Side-chain swaps in a nanobody against a ribosomal subunit interface protein

The surface covered by this nanobody lay near the N-terminus of a bacterial ribosomal subunit interface protein, where a helical stretch and a strand presented hydrophobic side chains among charged ones. Computation, not measurement, supplied every structure and every verdict on whether a swap strengthened, weakened or maintained binding.

Target sequence: MNVHITGRNLKITPDVRIHIEKNMKKLDYFIDHIYDFKLTLVRQRHIITAEVNINVKKKIIHIFAKTEDIFSVLDMLFDKIEVKLRRYREKLISKRVTPLKESTVEGSASSLQQVEETA

Starting nanobody: QLQLQESGPGLVKPSETLSLTCTVSGGGSIRSMHGWGWIRQPPGKGLEWIGHIFFRISTDYNPSLENRVTISVDTSKNQFSLKLSSVTAADTAVYYCARGYFLFFNPENVDYRGQGTLVTVSS

Modelled complex:
């Protein structure tokens, strides 16, 4: 995974780098699926925009967030990233634990199996 | 618990290459999103960052050492290594391997550090 981080009209201080990296640990599960991770932080007056382009297997996922606080904008951005990557992973995983099935005439008991039951 | 253990010769002759290996054990993987690096403390001095590596990205070295230092990774053994060439007495120090942030690796900001190994450069 290649990581590129750019700041415009703001400084990417050590504290900001650490905050980005703490959030990037949420993506550790997807590390083998990400080829490029390009994050841009832009200050325009009192508004900070965080924008990311993520290259995953010939698809680019583009996400942005805006707040007045650089740590908050990063938290918002990475929450959105995690949702998008989880949806991407679900599309790649065609594995069904039990589908059905080919349910046979007697296979109904497995569909009532409690391995997937919730409280 | 994650454990880091330095290994290698404690005595190195001047002009030769200092070579150390760090073995990572206790449930940690060097493939994770962390910086894996080397720090040293010369006698009577503070901690000095040597360099660090992120598994899939090129290394980042202290500019004062970069022409003499190589850090490498062996993922199959969960190890990373330091080679420092053309050593002099000024390279005598306690050497530590460490885990920290890959975007900002600082001797005071690592989250795991080995116990350290003294390497003496002497004839």
């Amino acid at each position: 995974m290649n990581v590129h981080i750019t700041g415009r009209n703001l400084k990417i201080t050590p504290d900001v780098r650490i905050h980005i990296e703490k959030n990037m640990k949420k993506l550790d599960y997807f590390i083998d699926h990400i080829y490029d991770f390009k994050l841009t932080l832009v200050r325009q007056r009192h508004i900070i925009t965080a924008e990311v382009n993520i290259n995953v297997k010939k698809k680019i996922i583009h996400i942005f967030a805006k707040t007045e606080d650089i740590f908050s904008v990063l938290d918002m951005l990475f929450d959105k990233i995690e949702v998008k990557l989880r949806r991407y992973r679900e599309k790649l995983i065609s594995k069904r634990v039990t589908p059905l099935k080919e349910s046979t005439v007697e296979g109904s008991a497995s569909s009532l199996q409690q391995v997937e039951e919730t409280a | 618990q994650l454990q880091l253990q330095e290994s290698g010769p404690g005595l190195v002759k001047p002009s030769e290459t200092l070579s150390l290996t760090c073995t990572v054990s206790g449930g940690g993987s060097i493939r994770s999103m962390h910086g894996w690096g080397w720090i040293r403390q010369p006698p009577g001095k503070g901690l000095e960052w040597i360099g660090h590596i992120f598994f899939r990205i090129s290394t980042d070295y202290n500019p004062s050492l970069e022409n003499r230092v190589t850090i490498s990774v062996d993922t199959s053994k969960n190890q990373f290594s330091l080679k420092l060439s053309s050593v002099t007495a000024a390279d005598t120090a306690v050497y530590y391997c460490a885990r920290g942030y890959f975007l900002f690796f600082n001797p005071e900001n690592v989250d795991y550090r080995g116990q350290g190994t003294l390497v003496t450069v002497s004839s």

Residues were numbered sequentially along each chain, not by an antibody scheme. In the binder's CDR1 loop, M33 rested on target M24, D28 and I31. In CDR2, F54 touched target I31, R56 formed a salt bridge with target D32, and I57 met target V3. In CDR3, Y101, F102, L103 and F104 lay along the target's helix between P14 and M24, with L103 also reaching I5 on the strand. Each trial altered the best binder so far, called the parent.

Trial 1 changed S to R at position 32 and S to N at position 58, and was predicted to boost binding. Neither serine had held a steady contact, nor did the new arginine. N58, however, hydrogen-bonded to the backbone of target M1 and V3, plausibly because its amide reached farther than a serine hydroxyl. Nearby, binder F54 and F55 replaced I57 against target V3, and F55 also met M1. The contacts pointed to N58, although neither swap was tested alone. Both were carried forward.

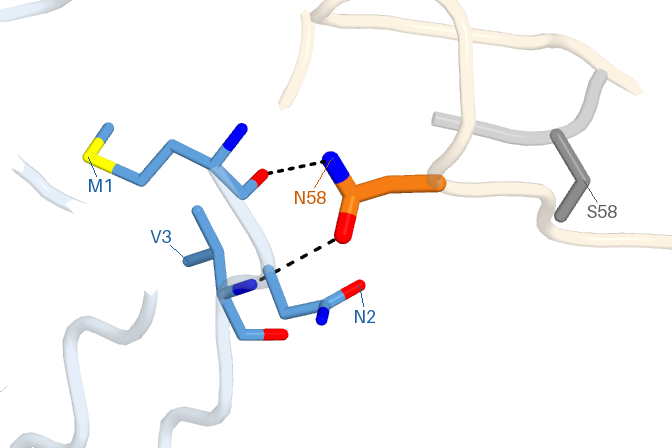
S to N at position 58, with the old side chain in gray, the new one in orange, and target M1, N2 and V3 in blue. The close-ups each come from a single predicted structure, whose polar contacts are dashed; the text follows the consensus of the predictions, so the two can differ.

In trial 2, N to H at position 58 and Y to W at position 101 were predicted to diminish binding sharply. H58 kept the hydrogen bond to target M1 and touched N2, but lost the bond to V3, a residue that binder F54 also left. W101 added target K22 to the tyrosine's contacts with I18 and E21, while binder R32 gained target I31 and D32. The looser hold on the strand, or the bulk of tryptophan, may have outweighed these additions. The parent stayed.

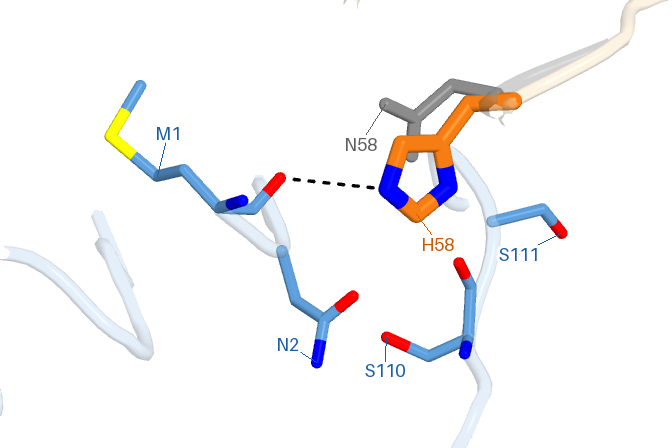
N to H at position 58, with target M1, N2, S110 and S111.

Trial 3 brought G to S at position 28 and R to H at position 31, with a predicted boost to binding. Binder position 28 had no stable contact before or after, and H31 only grazed target D28, where the arginine had held nothing steadily. The neighboring binder R32 gained a salt bridge with target D32. The swaps may have adjusted the shape of CDR1, but their own contacts explained little. This variant became the parent.

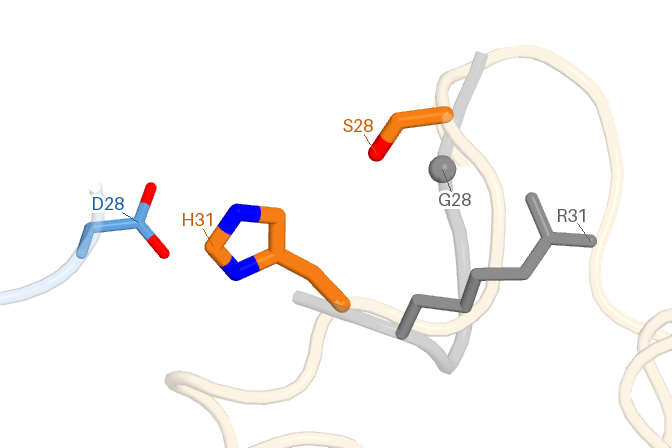
R to H at position 31 and G to S at position 28, with target D28.

Trial 4 paired F to N at position 54 with Y to Q at position 101, and predicted binding was greatly diminished. In the parent, F54 had leaned on target V3, and Y101 on target I18 and E21. The variant could not be placed reliably, so its contacts were unknown, and it was dropped. Polar amides were presumably poor substitutes for a ring at one or both sites.

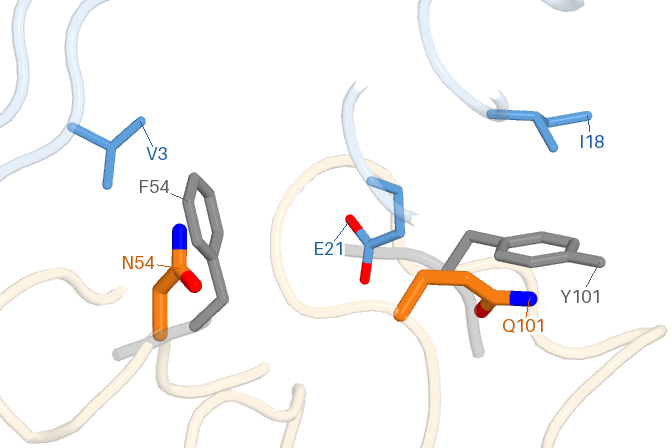
Y to Q at position 101 and F to N at position 54, with target V3, I18 and E21.

R to S at position 32 and Y to G at position 101, in trial 5, were predicted to boost binding. R32 had formed salt bridges with target D28 and D32, bonded to the D28 backbone and touched I31; serine kept none of this. G101 merely brushed target E21, giving up the tyrosine's packing there and on I18. The gain was next door, where binder F102 reached target K25. Glycine may have let CDR3 settle more comfortably, though the contacts alone did not account for the result. Both swaps entered the parent.

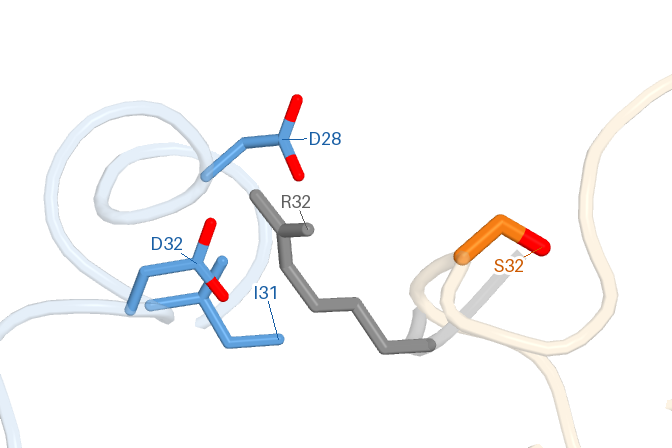
R to S at position 32, with target D28, I31 and D32.

Trial 6 swapped L to K at position 103 and F to M at position 104, which was predicted to diminish binding severely. L103 had nestled among target I5, I20 and E21, with backbone hydrogen bonds to R17 and E21. F104 had covered target P14, R17 and I18. No dependable complex emerged, but a charge in that hydrophobic patch would probably have been costly, as might the loss of the ring. Neither swap was kept.

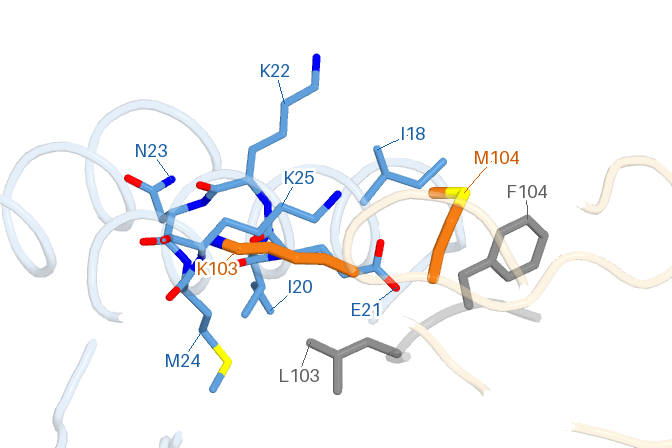
L to K at position 103 and F to M at position 104, with target residues including I18, I20, E21 and M24.

With F to Y at position 55 and G to R at position 101, trial 7 greatly diminished predicted binding. F55 had sat against target M1, V3 and I31, all nonpolar, while G101 had scarcely met target E21. The variant's placement was uncertain. Its new hydroxyl may have lacked a partner, or arginine may have crowded CDR3. The parent was retained.

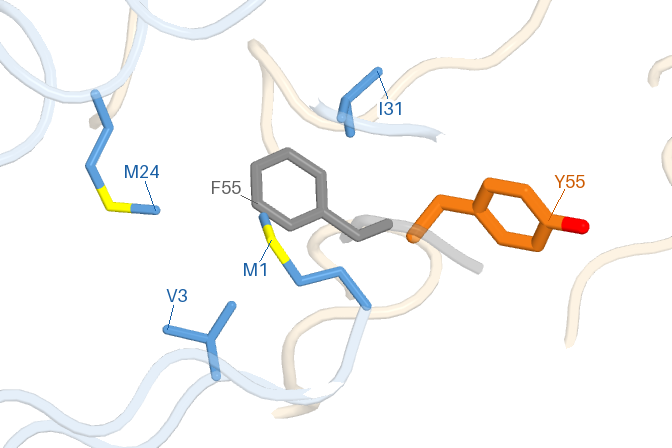
F to Y at position 55, with target M1, V3, M24 and I31.

Trial 8, F to L at position 54 and L to I at position 103, was predicted to diminish binding steeply. The parent's contacts, F54 with target V3 and L103 with target I5, I20 and E21, had no trustworthy counterpart in the variant, which was set aside. Both replacements were hydrophobic, which suggested that shape mattered too: leucine lacks a flat ring, and isoleucine branches closer to the backbone than leucine.

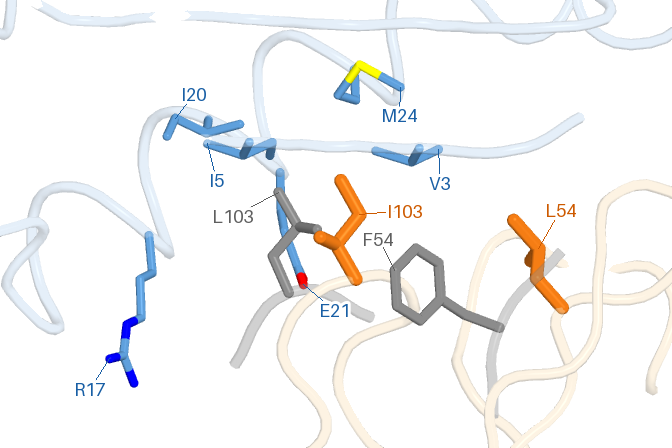
L to I at position 103 and F to L at position 54, with target V3, I5, R17, I20, E21 and M24.

In trial 9, I to G at position 57 and N to S at position 58 left predicted binding much diminished. I57 had touched target N2, and N58 had bonded to the backbone of target M1 and V3. Neither smaller residue held a lasting contact. Binder M33 and F54 picked up target M1, but F55 lost target V3 and F102 lost target K25. The shortened side chains apparently could not secure the strand, and the parent stood.

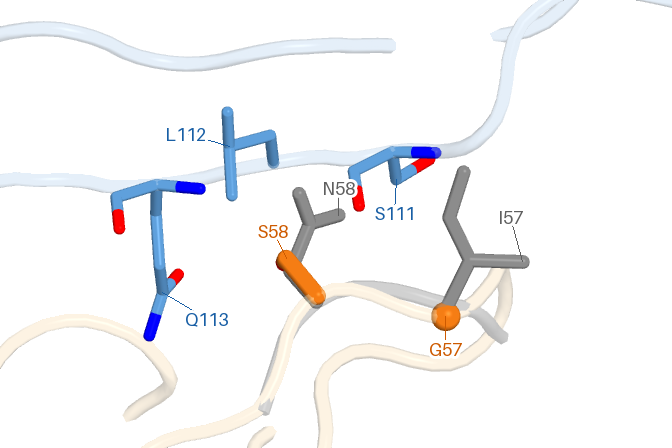
N to S at position 58 and I to G at position 57, with target S111, L112 and Q113.

Trial 10 introduced H to K at position 31 and F to K at position 102, a pair predicted to diminish binding heavily. In the parent, H31 had hydrogen-bonded to target D32, and F102 had spread over target E21, M24 and K25. Lysines might have seemed suited to the nearby acids, but no credible binding arrangement resulted, perhaps because a charged chain could not replace the ring's packing. The pair was discarded.

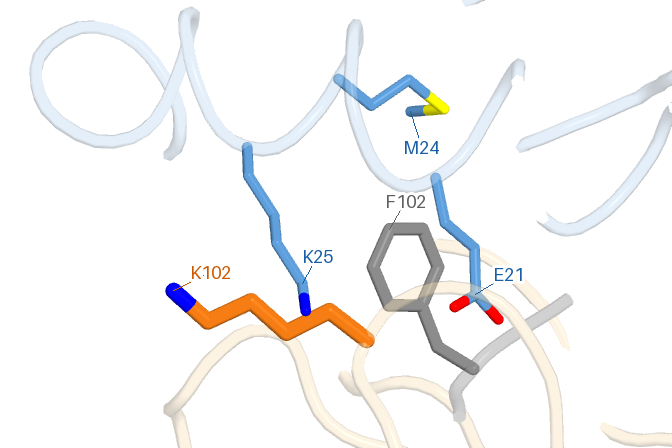
F to K at position 102, with target E21, M24 and K25.

G to R at position 101 and L to W at position 103 made up trial 11, and were predicted to diminish binding greatly. G101 had hardly touched the target, whereas L103 had fitted between its helix and strand. The new contacts could not be assigned. Tryptophan may have been too large, though the arginine, shared with trial 7, could also have been responsible. The parent remained.

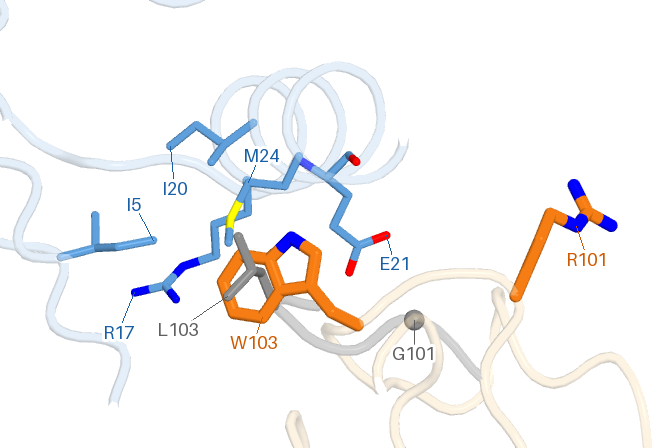
L to W at position 103 and G to R at position 101, with target I5, R17, I20, E21 and M24.

Trial 12 combined L to H at position 103 with F to I at position 104, and predicted binding diminished sharply. Without a reliable model of the complex, the reason could only be inferred. Histidine was probably too polar for leucine's place against target I5 and I20, and isoleucine may have covered target P14, R17 and I18 less well than the ring. Neither went forward.

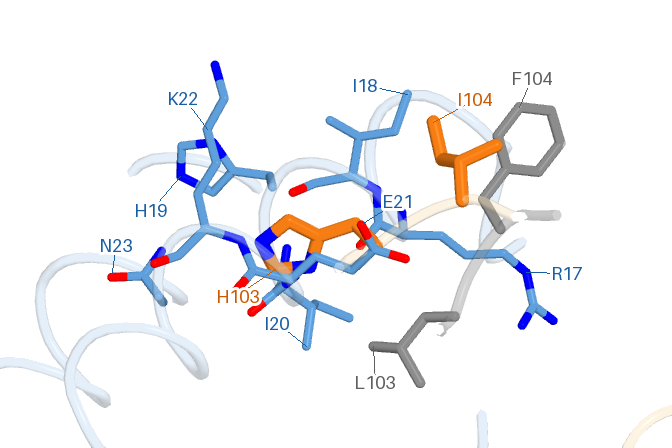
L to H at position 103 and F to I at position 104, with target R17 through N23.

In trial 13, N to S at position 58 and F to V at position 102 were predicted to diminish binding by a wide margin. The variant found no convincing position on the target and was not kept. Serine had lacked asparagine's bonds to target M1 and V3 in earlier models, and valine was probably too short to span target E21, M24 and K25.

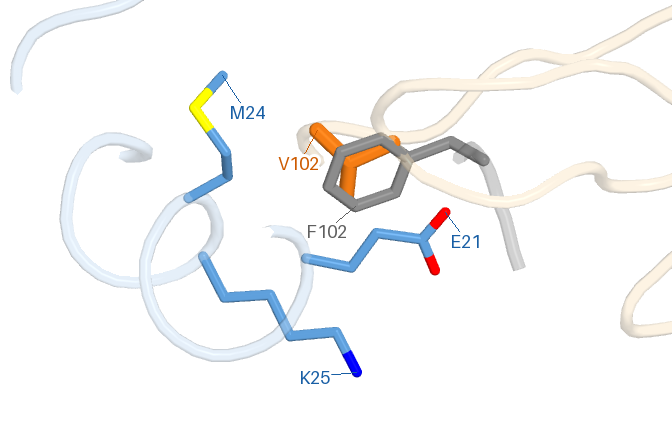
F to V at position 102, with target E21, M24 and K25.

Trial 14 changed F to L at position 102 and F to M at position 104, greatly diminishing predicted binding. The two rings had lined the target helix from P14 to K25, and their replacements could not be located with confidence. Hydrophobic character alone again seemed insufficient, with a broad ring likely needed at one or both positions. The parent was unchanged.

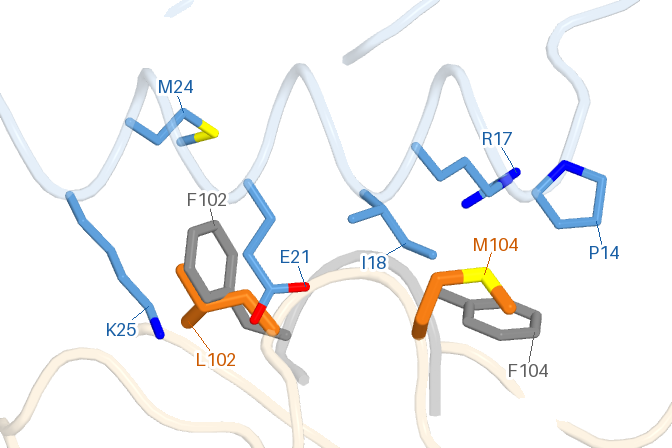
F to M at position 104 and F to L at position 102, with target P14, R17, I18, E21, M24 and K25.

Trial 15, H to R at position 31 and M to L at position 33, was predicted to diminish binding, though less drastically. R31 replaced the hydrogen bond to target D32 with a salt bridge. L33 kept target K25, D28 and I31 but lost M24, perhaps for want of methionine's reach, and binder L103 lost its backbone hydrogen bond to target R17. These swaps were not adopted.

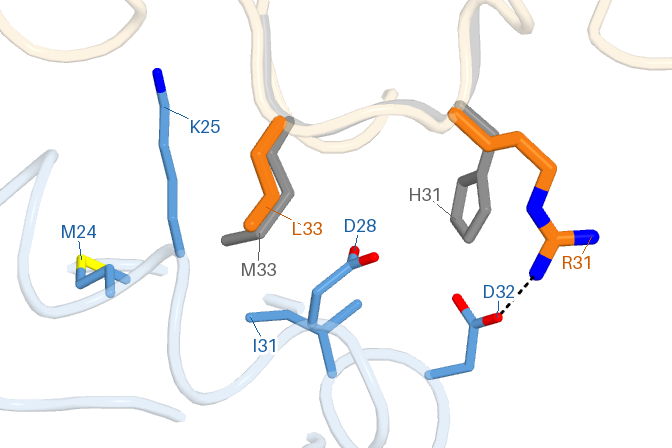
M to L at position 33 and H to R at position 31, with target M24, K25, D28, I31 and D32.

The best design in the series was therefore that of trial 5. It differed from the start by S28, H31, N58 and G101, which together were predicted to boost binding greatly, and its interface was modelled with confidence.

Final nanobody: QLQLQESGPGLVKPSETLSLTCTVSGGSSIHSMHGWGWIRQPPGKGLEWIGHIFFRINTDYNPSLENRVTISVDTSKNQFSLKLSSVTAADTAVYYCARGGFLFFNPENVDYRGQGTLVTVSS

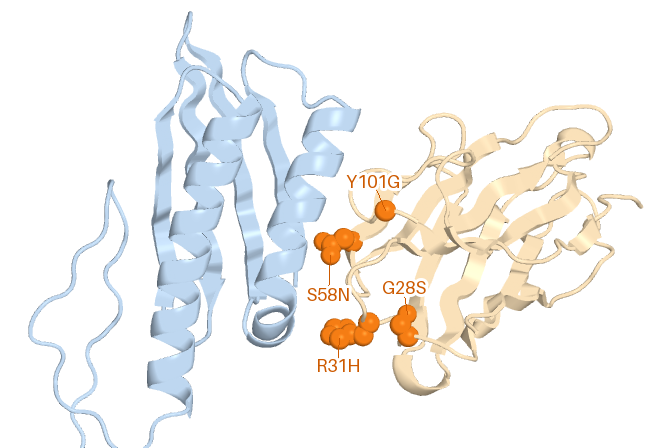
The whole final complex, with the target in pale blue, the binder in pale orange, and side chains that differ from the start as orange spheres.

The predictions favored a binder that held both helix and strand. On the helix, they favored binder F102, L103 and F104, a leucine between two rings, combining hydrophobic packing with backbone hydrogen bonds to target R17 and E21, and preceded by a small G101. On the strand side, they favored an amide at binder position 58 for the backbone of target M1 and V3, supported by nonpolar F54, F55 and I57. In CDR1, the long M33 reached target M24, and H31 bonded to target D32. Because swaps came in pairs, each individual preference remained an inference. The changes to avoid were those found in the poorer variants: positive charge at binder positions 101 to 103, a reshaped L103, replacement of the interface phenylalanines, and loss of N58.